# Designing a nanobody against arsenate reductase

The target is an arsenate reductase from Gammaproteobacteria; the sequence used may be just one domain of the protein.

Target sequence: MITLYGIPNCDTVKRARQRLDAGNIQYRFHDFRRDGLEPALAQHWLQQLGADTVLNRRGTSWRALPDADKTDLDTARASALIVAHPSIVKRPVFDRDGALRVGFAKGEEDAVLAWLKG

Starting nanobody: QVQLVESGGGLVQAGGSLRLSCAASGRSVSSDGMAWFRQAPGKEREFVAAVLRDGRLGYADSVKGRFTISRDNAKNTVFLQMNSLKPEDTAVYYCAAENTYYYSDDEEETYYWGQGTQVTVSS

Here is the predicted structure of the unmutated complex.
């Protein structure tokens, strides 16, 4: 089972969905702005991928966090932060039976699709 | 699909004040953050301040206490009140709207950018 996590109005997420649909790749979409992210899921992402891969530190949601919240992050604290502020995670995130991949950059689209099939 | 129009730049004496404005048009950015960045000659563009739709704020250390960012969510307009200006604040100031439509590790692709407005602080 493939799950695509993202925000429906994001052009990168929309492009990913269009490409998956065109490739007849079956998937479930999870809107994490509307529905959030479960704490255990956020912790899993952090453990498997690392904070640098999961967190979008260039975005305004991250930059608006208090400095104390961003200092000395461990997995538990980072997970709580993601649950409270889902917009600080990168998108899309693909989950293929527990294996994870982040992003759908234009130069990486074919590689992501091959990974999803494989 | 987002256009950003900055205004309010100019020449000011050290210790003075300026108020920058930026109006965003096109797609709604109401759930996204807006920000100001600046770039001095020969330097990399640096973050100045951000404001989210819900009122949360972030500032670079170099401007805390002197600059105030605010926004009018109904008009998709962001403001930067710059007080106690110093010559080192001299830069082109760019309005930026976070690009929730595209993820990238590249800052240039993280935001839609305005054309910039020059702020010059004379001593």
């Amino acid at each position: 089972m493939i799950t695509l996590y993202g925000i429906p109005n994001c052009d990168t997420v929309k492009r990913a969905r269009q490409r998956l649909d065109a490739g007849n790749i079956q998937y479930r979409f999870h809107d994490f702005r509307r529905d959030g992210l479960e704490p255990a899921l956020a912790q899993h992402w952090l453990q498997q991928l690392g904070a640098d891969t999961v967190l979008n530190r260039r975005g305004t949601s991250w930059r608006a966090l208090p400095d104390a919240d961003k200092t000395d992050l461990d997995t538990a604290r980072a997970s709580a932060l993601i649950v409270a502020h889902p917009s600080i995670v990168k998108r899309p995130v693909f989950d293929r039976d527990g294996a994870l991949r982040v992003g759908f950059a234009k130069g990486e689209e074919d590689a992501v699709l091959a990974w999803l099939k494989g | 699909q987002v256009q950003l129009v900055e205004s309010g730049g100019g020449l000011v004496q050290a210790g003075g004040s300026l108020r920058l404005s930026c109006a965003a048009s096109g797609r709604s950015v109401s759930s996204d953050g807006m920000a100001w960045f600046r770039q001095a000659p020969g330097k990399e563009r640096e973050f100045v301040a951000a404001v989210l739709r819900d009122g949360r704020l972030g500032y670079a250390d170099s401007v805390k206490g002197r600059f105030t960012i605010s926004r009018d969510n109904a008009k998709n307009t962001v403001f930067l009140q710059m007080n106690s200006l110093k010559p080192e604040d001299t830069a082109v100031y760019y309005c930026a709207a976070e690009n929730t439509y595209y993820y990238s590790d590249d800052e240039e692709e993280t935001y839609y950018w305005g054309q910039g407005t020059q702020v010059t602080v004379s001593s």

The site spans helices and loops around target residues 10–15, 33, 56–67, 85–91 and 102–109, a surface rich in charged and polar side chains. Both chains are numbered sequentially, not by an antibody scheme, and the nanobody's three binding loops are called CDR1, CDR2 and CDR3.

All structures and effects on binding here are computed, not measured. Each step is compared with the working design, the best so far. Substitutions come in pairs, so neither member alone can be given the credit or blame.

## Around target R58 and T60

Step 1. What happens with S31A in CDR1 and Y111E in CDR3?

Result: The pair is predicted to be severely damaging, and the starting nanobody remains the working design. Binder S31 has no consistent contact, whereas Y111 hydrogen-bonds to the backbone of target R58 and rests against T60. The variant cannot be placed reliably, so its contacts are unknown. Losing the tyrosine's ring and hydroxyl is a plausible cause.

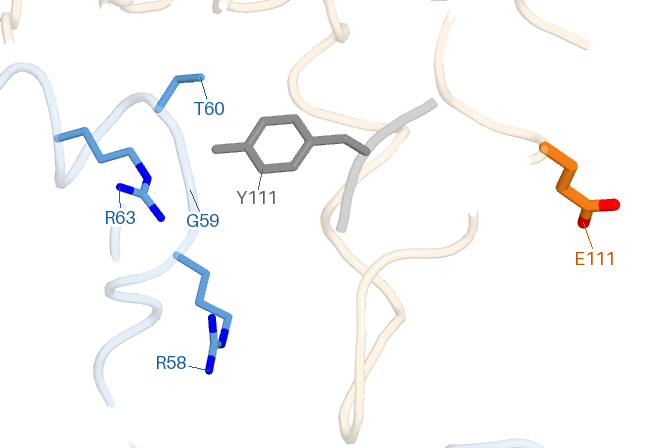
Y111E near target R58, G59, T60 and R63, with the variant laid onto the earlier pose; in close-ups, old side chains are gray, new ones orange and target residues blue. Each close-up shows one of several predicted models, with close polar atoms joined by dashes; the text counts only contacts that most of the models share.

Step 2. How does the binder fare with A50Y in CDR2 and T110G in CDR3?

Result: Predicted affinity falls steeply, and both are dropped. Binder A50 lies against target T60, and binder T110 against R58. Again no dependable arrangement emerges. Tyrosine may crowd a space that suits alanine, while glycine offers R58 no side chain.

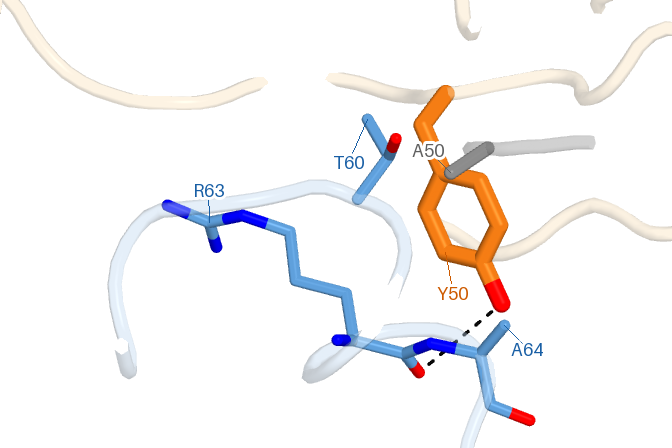
A50Y beside target T60, R63 and A64.

Step 3. What follows from G33D in CDR1 and R53W in CDR2?

Result: The variant outperforms the start in silico and becomes the working design. Where binder G33 only grazed target T60, aspartate sits against it and hydrogen-bonds to S61. Binder R53 had no lasting partner, but tryptophan lies against target R33, and aromatic rings generally pair well with arginine. Binder Y111 also gains hydrogen bonds to T60. These additions seem to outweigh the lost contacts of binder A50 with T60, K64 with D67 and E107 with R58.

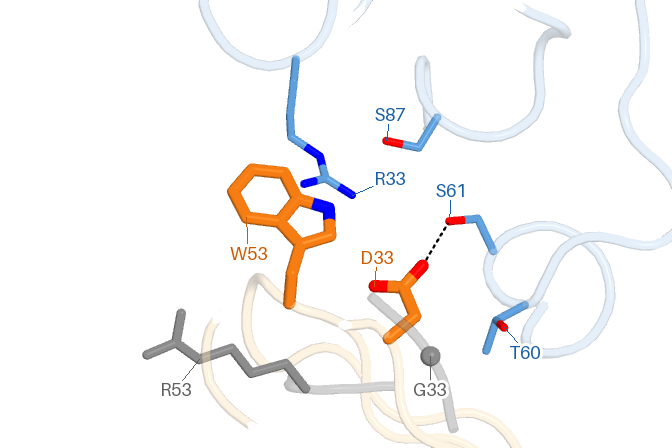
G33D and R53W with target R33, T60, S61 and S87.

Step 4. What do two lysines do, S31K in CDR1 and Y111K in CDR3?

Result: They are predicted to weaken binding and are not kept. Binder K31 forms a backbone hydrogen bond to target R33, which serine only brushed. Binder K111 retains the bond to the R58 backbone but loses the tyrosine's bonds to T60 and R63, and brings a positive charge near R63, probably an unfavorable exchange. Binder Y101 also slips off target D11.

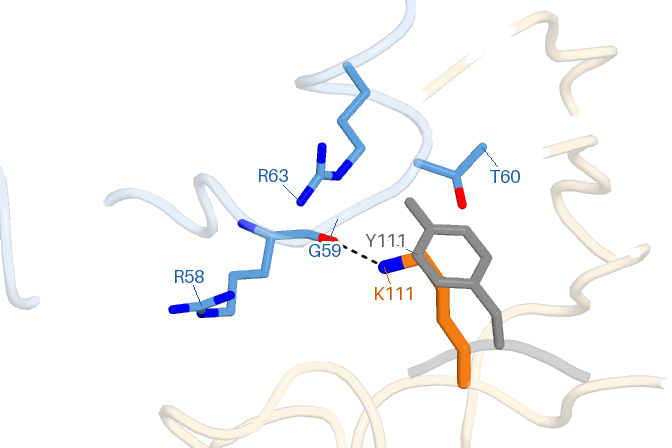
Y111K among target R58, G59, T60 and R63.

## The CDR loops across the site

Step 5. What is the effect of T100D and S104R, both in CDR3?

Result: Predicted affinity rises, and the working design takes both. Binder T100 only skimmed the target. D100 nestles against target C10 and hydrogen-bonds through its backbone to T12, although its charge lies near that of D11. Binder S104 had no regular partner, while arginine reaches target E108 and forms a salt bridge. The two new attachments apparently compensate for that repulsion and for binder Y103 leaving target K90.

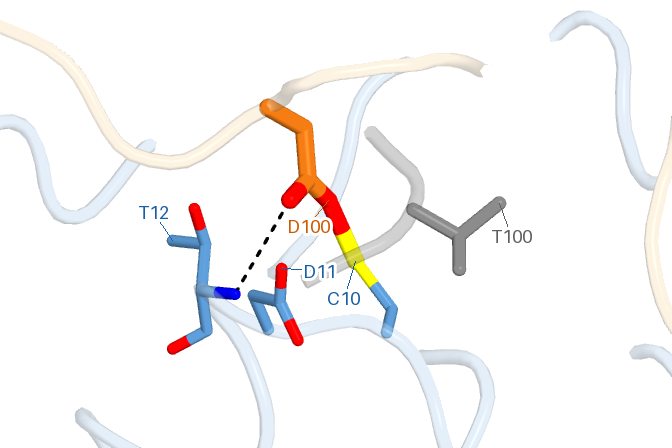
T100D at target C10, D11 and T12, with the old binder laid onto the new pose.

Step 6. How does CDR2 respond to L52D and L57M?

Result: The pair is predicted to be very harmful and is discarded. Binder L52 covers target T60, S61 and A64, and L57 is at the edge of A64. Neither replacement holds a contact, though binder A50 returns to T60. This patch of small, uncharged residues likely suits a hydrophobic cover better than a carboxylate, which is costly to remove from water.

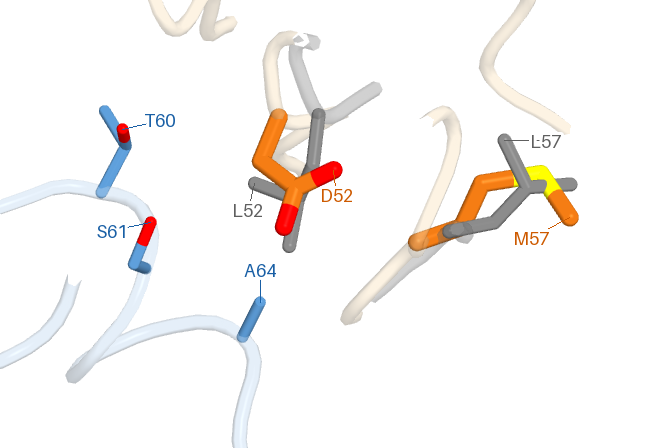
L52D and L57M opposite target T60, S61 and A64.

Step 7. What comes of D33E in CDR1 and D100W in CDR3?

Result: The variant underperforms in silico, leaving the working design unchanged. Binder E33 still meets target T60, hydrogen-bonds to S61 and adds a salt bridge with R33. Binder W100 keeps the backbone bond to T12, touches N9, C10 and R33, and removes the charge near D11. These contacts look favorable and do not explain the outcome.

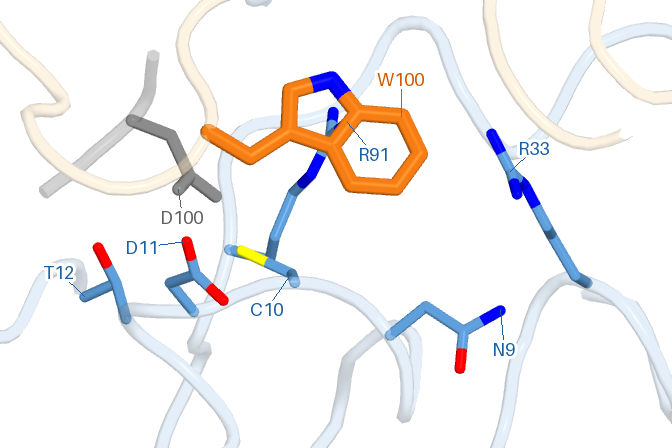
D100W with target N9, C10, D11, T12, R33 and R91.

Step 8. How do L52I in CDR2 and E98D in CDR3 fare?

Result: They are predicted to be damaging and are set aside. Binder I52 touches target T60 and A64 but misses S61. Binder D98 preserves glutamate's hydrogen bonds to T60 but no longer reaches G59. Elsewhere, binder D32 and Y112 gain bonds to target N9 and D11, while D100 loses its bond to T12 and T110 leaves R58. Both substitutions preserve the chemistry, which suggests that shape and reach matter around T60.

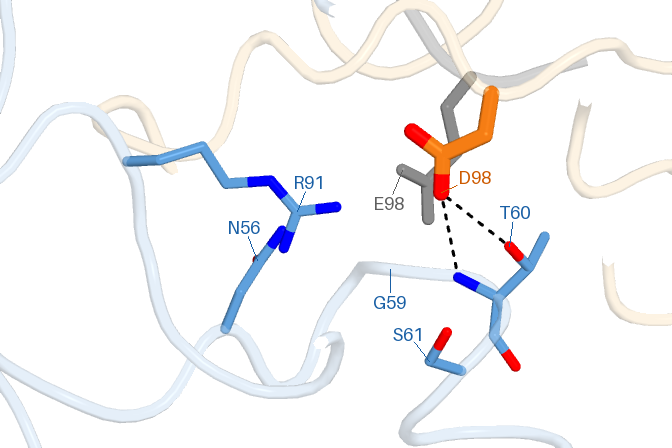
E98D near target N56, G59, T60, S61 and R91.

Step 9. What happens with W53Q in CDR2 and Y101W in CDR3?

Result: Predicted affinity falls, so neither is retained. Binder Q53 replaces the ring contact with target R33 by a hydrogen bond. In the working design, binder Y101 lies against target T12, R15 and K106 and hydrogen-bonds to T12, R15 and E109; W101 touches only D11. Tryptophan is bulkier and lacks the hydroxyl, so it probably cannot serve this polar niche as tyrosine does.

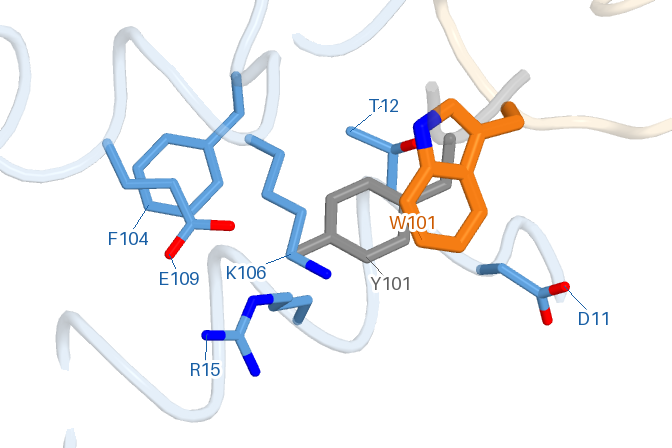
Y101W with target D11, T12, R15, F104, K106 and E109.

## CDR3 and the neighboring CDR2

Step 10. What do the aliphatic CDR3 substitutions D100L and Y102I do?

Result: They are predicted to weaken binding and go no further. The binder shifts on the target. L100 leaves target C10 and T12 for I7, R33 and a backbone bond to R91. Binder Y102 had a backbone-to-backbone hydrogen bond with target K106, whereas I102 merely grazes D11. Binder Y101 moves to I7, N9 and R33, T110 loses R58, and Y111 loses its bonds to R58 and R63. The original residues may help keep the loop aligned.

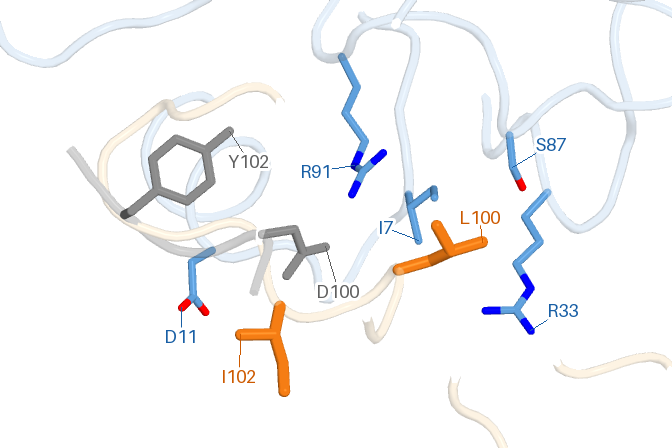
D100L and Y102I with target I7, D11, R33, S87 and R91, the old binder laid onto the new pose.

Step 11. What follows from Y103L and Y111Q in CDR3?

Result: This variant underperforms in silico and is dropped. Binder Y103 rests on target K106 and G107, while leucine meets V102 instead. Binder Q111 bonds to T60 but not to R58 or R63. New contacts form with target N9 and T60, but binder L52 leaves T60, E98 loses a bond to it, and D100 loses one to T12. Glutamine seems to reproduce only part of the tyrosine's bridging role.

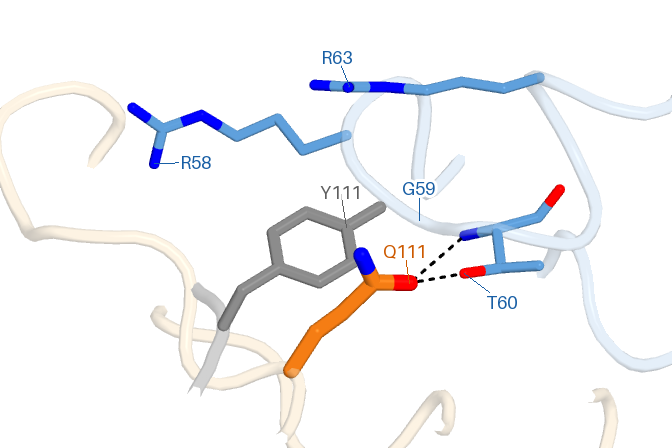
Y111Q beside target R58, G59, T60 and R63.

Step 12. What is the effect of Y103E and R104H in CDR3?

Result: The pair is predicted to be harmful, and the working design stands. Binder E103 makes only glancing contact with target A105 and K106, forming no salt bridge in place of the tyrosine's contact with K106 and G107. Histidine at binder 104, shorter than arginine and mostly uncharged, loses target E108 altogether. This stretch of the loop probably loses its grip.

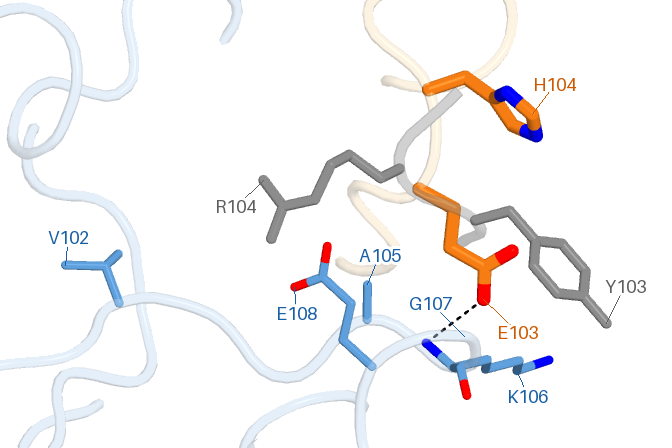
Y103E and R104H near target V102, A105, K106, G107 and E108.

Step 13. What comes of D54N in CDR2 and T110F in CDR3?

Result: The pair is predicted to be advantageous and enters the working design. Binder position 54 has no persistent contact before or after. Binder F110 covers target G59 as well as the R58 that threonine touched, while binder R56 loses a hydrogen bond to target H85. A flat ring plausibly suits an arginine beside the exposed backbone of a glycine, though removing the charge at 54 may also contribute.

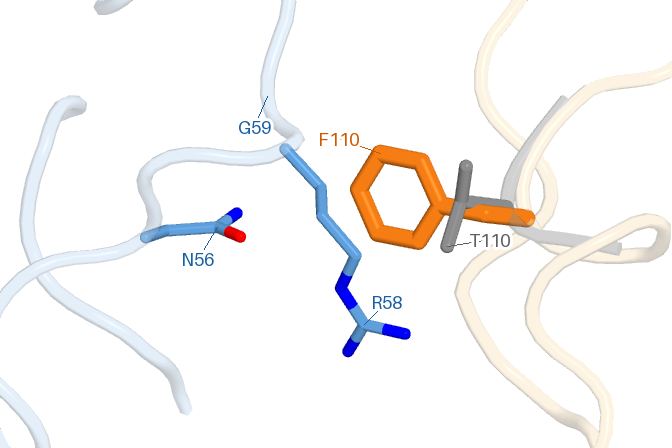
T110F with target N56, R58 and G59.

## Facing target T12, R33 and T60

Step 14. How does CDR3 respond to E98G and Y101I?

Result: Predicted affinity falls sharply, and both are rejected. Binder E98 hydrogen-bonds to target T60 and forms a salt bridge with R91; glycine does neither. The binder repositions, and I101 trades the tyrosine's network around target T12, R15 and E109 for backbone bonds to T60. Binder D33, A50 and K64 gain contacts, but R27 loses its salt bridge with target D11 and F37 leaves R63. The pair likely removes two anchors at once.

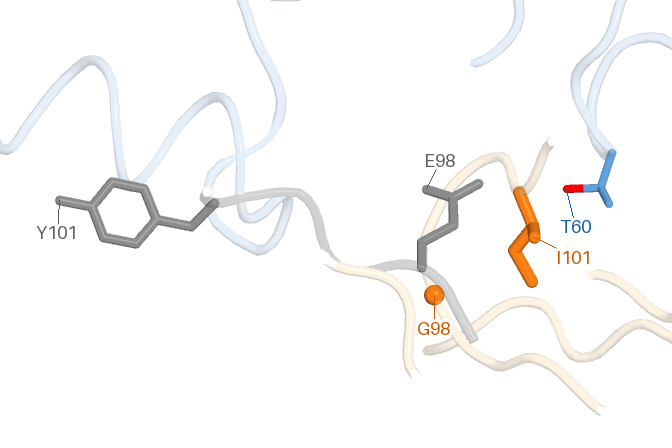
Y101I and E98G near target T60, with the old binder laid onto the new pose.

Step 15. What happens with R56P in CDR2 and Y102L in CDR3?

Result: The variant underperforms by a wide margin in silico and is not kept. Binder R56 bonds to the backbone of target S61 and leans on H85; proline, which cannot donate a hydrogen bond, loses both. Binder Y102 bonds to target R58 and the K106 backbone, whereas leucine only brushes T12. Neighboring Y101 loses its hold on T12, R15 and E109, suggesting that Y102 helps position it.

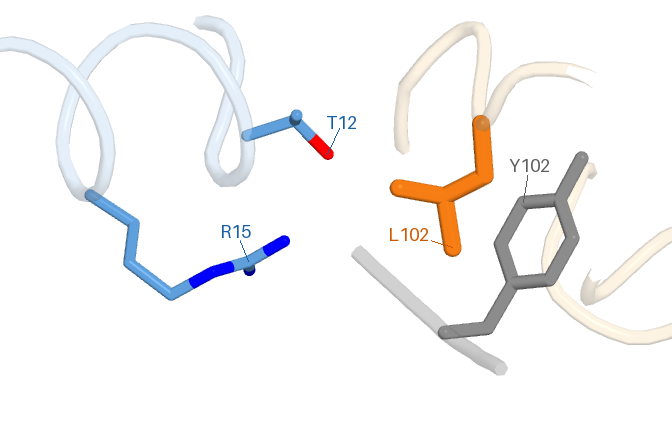
Y102L near target T12 and R15, with the old binder laid onto the new pose.

Step 16. What do D33Y in CDR1 and F110L in CDR3 do?

Result: They are predicted to weaken binding greatly and are discarded. Binder Y33 stays against target T60 and adds hydrogen bonds to R33 and S87. Binder L110 keeps R58 but uncovers G59. Although Y111 gains contact with T60, D100 loses its bond to the T12 backbone and Y101 its bond to R15. Extra bulk at 33 or the missing ring at 110 may unsettle CDR3.

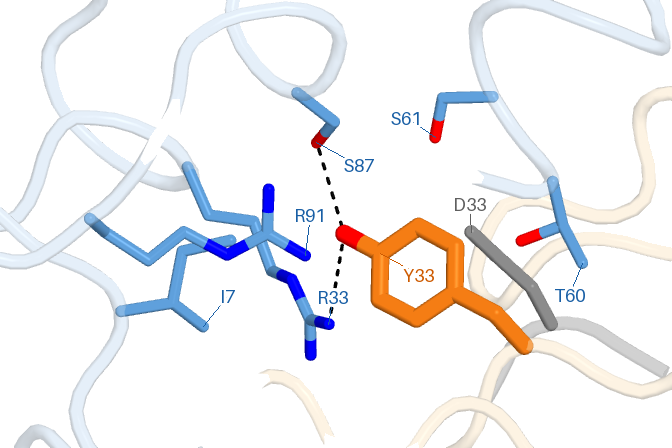
D33Y with target I7, R33, T60, S61, S87 and R91.

Step 17. What follows from W53D in CDR2 and D100E in CDR3?

Result: The pair is predicted to be severely damaging, and the working design is unchanged. Binder D53 swaps ring contact with target R33 for a salt bridge. Binder E100 stays by C10 and gains a salt bridge with R91, but loses the aspartate's bonds to the backbone of D11 and T12. F110 gains target N56, while binder E98 loses R91, R27 loses D11 and Y101 leaves T12. Aspartate's shorter reach may be what fits the backbone here, and E100 may compete with E98.

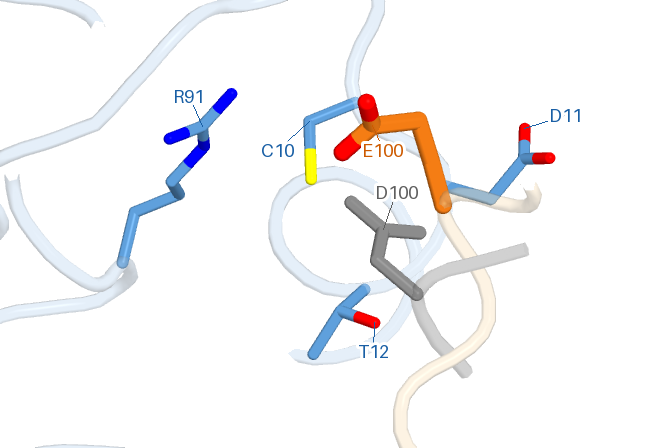
D100E at target C10, D11, T12 and R91.

## The resulting complex

The best design overall comes from step 13 and carries G33D, R53W, D54N, T100D, S104R and T110F. It far outperforms the start in silico, and its interface is modelled with confidence.

Final nanobody: QVQLVESGGGLVQAGGSLRLSCAASGRSVSSDDMAWFRQAPGKEREFVAAVLWNGRLGYADSVKGRFTISRDNAKNTVFLQMNSLKPEDTAVYYCAAENDYYYRDDEEEFYYWGQGTQVTVSS

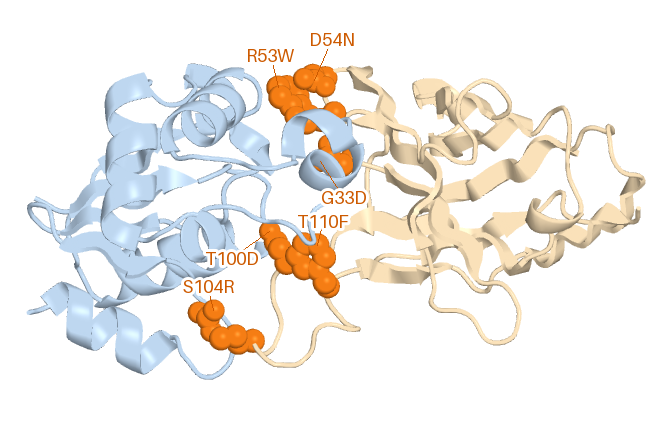
The whole final complex, with the target pale blue, the binder pale orange and side chains that differ from the start as orange spheres.

## What this target wants from a binder

Around target R58–A64, the predictions favor close-fitting side chains: leucine at binder 52 over T60, S61 and A64, aspartate at 33 beside T60, glutamate at 98 linking T60 and R91, and arginine at 56 reaching S61 and H85. They also favor rings against the target's arginines, with W53 on R33, F110 on R58 and Y111 bonding to R58 and R63. Framework F37 and F47 also meet R63, but were never varied.

Across the rest of the site, they favor aspartate at binder 100 for the backbone of target D11 and T12, tyrosine at 101 among T12, R15 and E109, tyrosines at 102 and 103 along K106, and arginine at 104 opposite E108.

The predictions argue against replacing these tyrosines, putting a charge at 52 or 111, shortening 98, or enlarging 33, 50 or 100, though each caution rests on paired substitutions. A new salt bridge or hydrogen bond is not enough: several variants gain one and still fall in predicted affinity, often while losing contacts elsewhere along CDR3.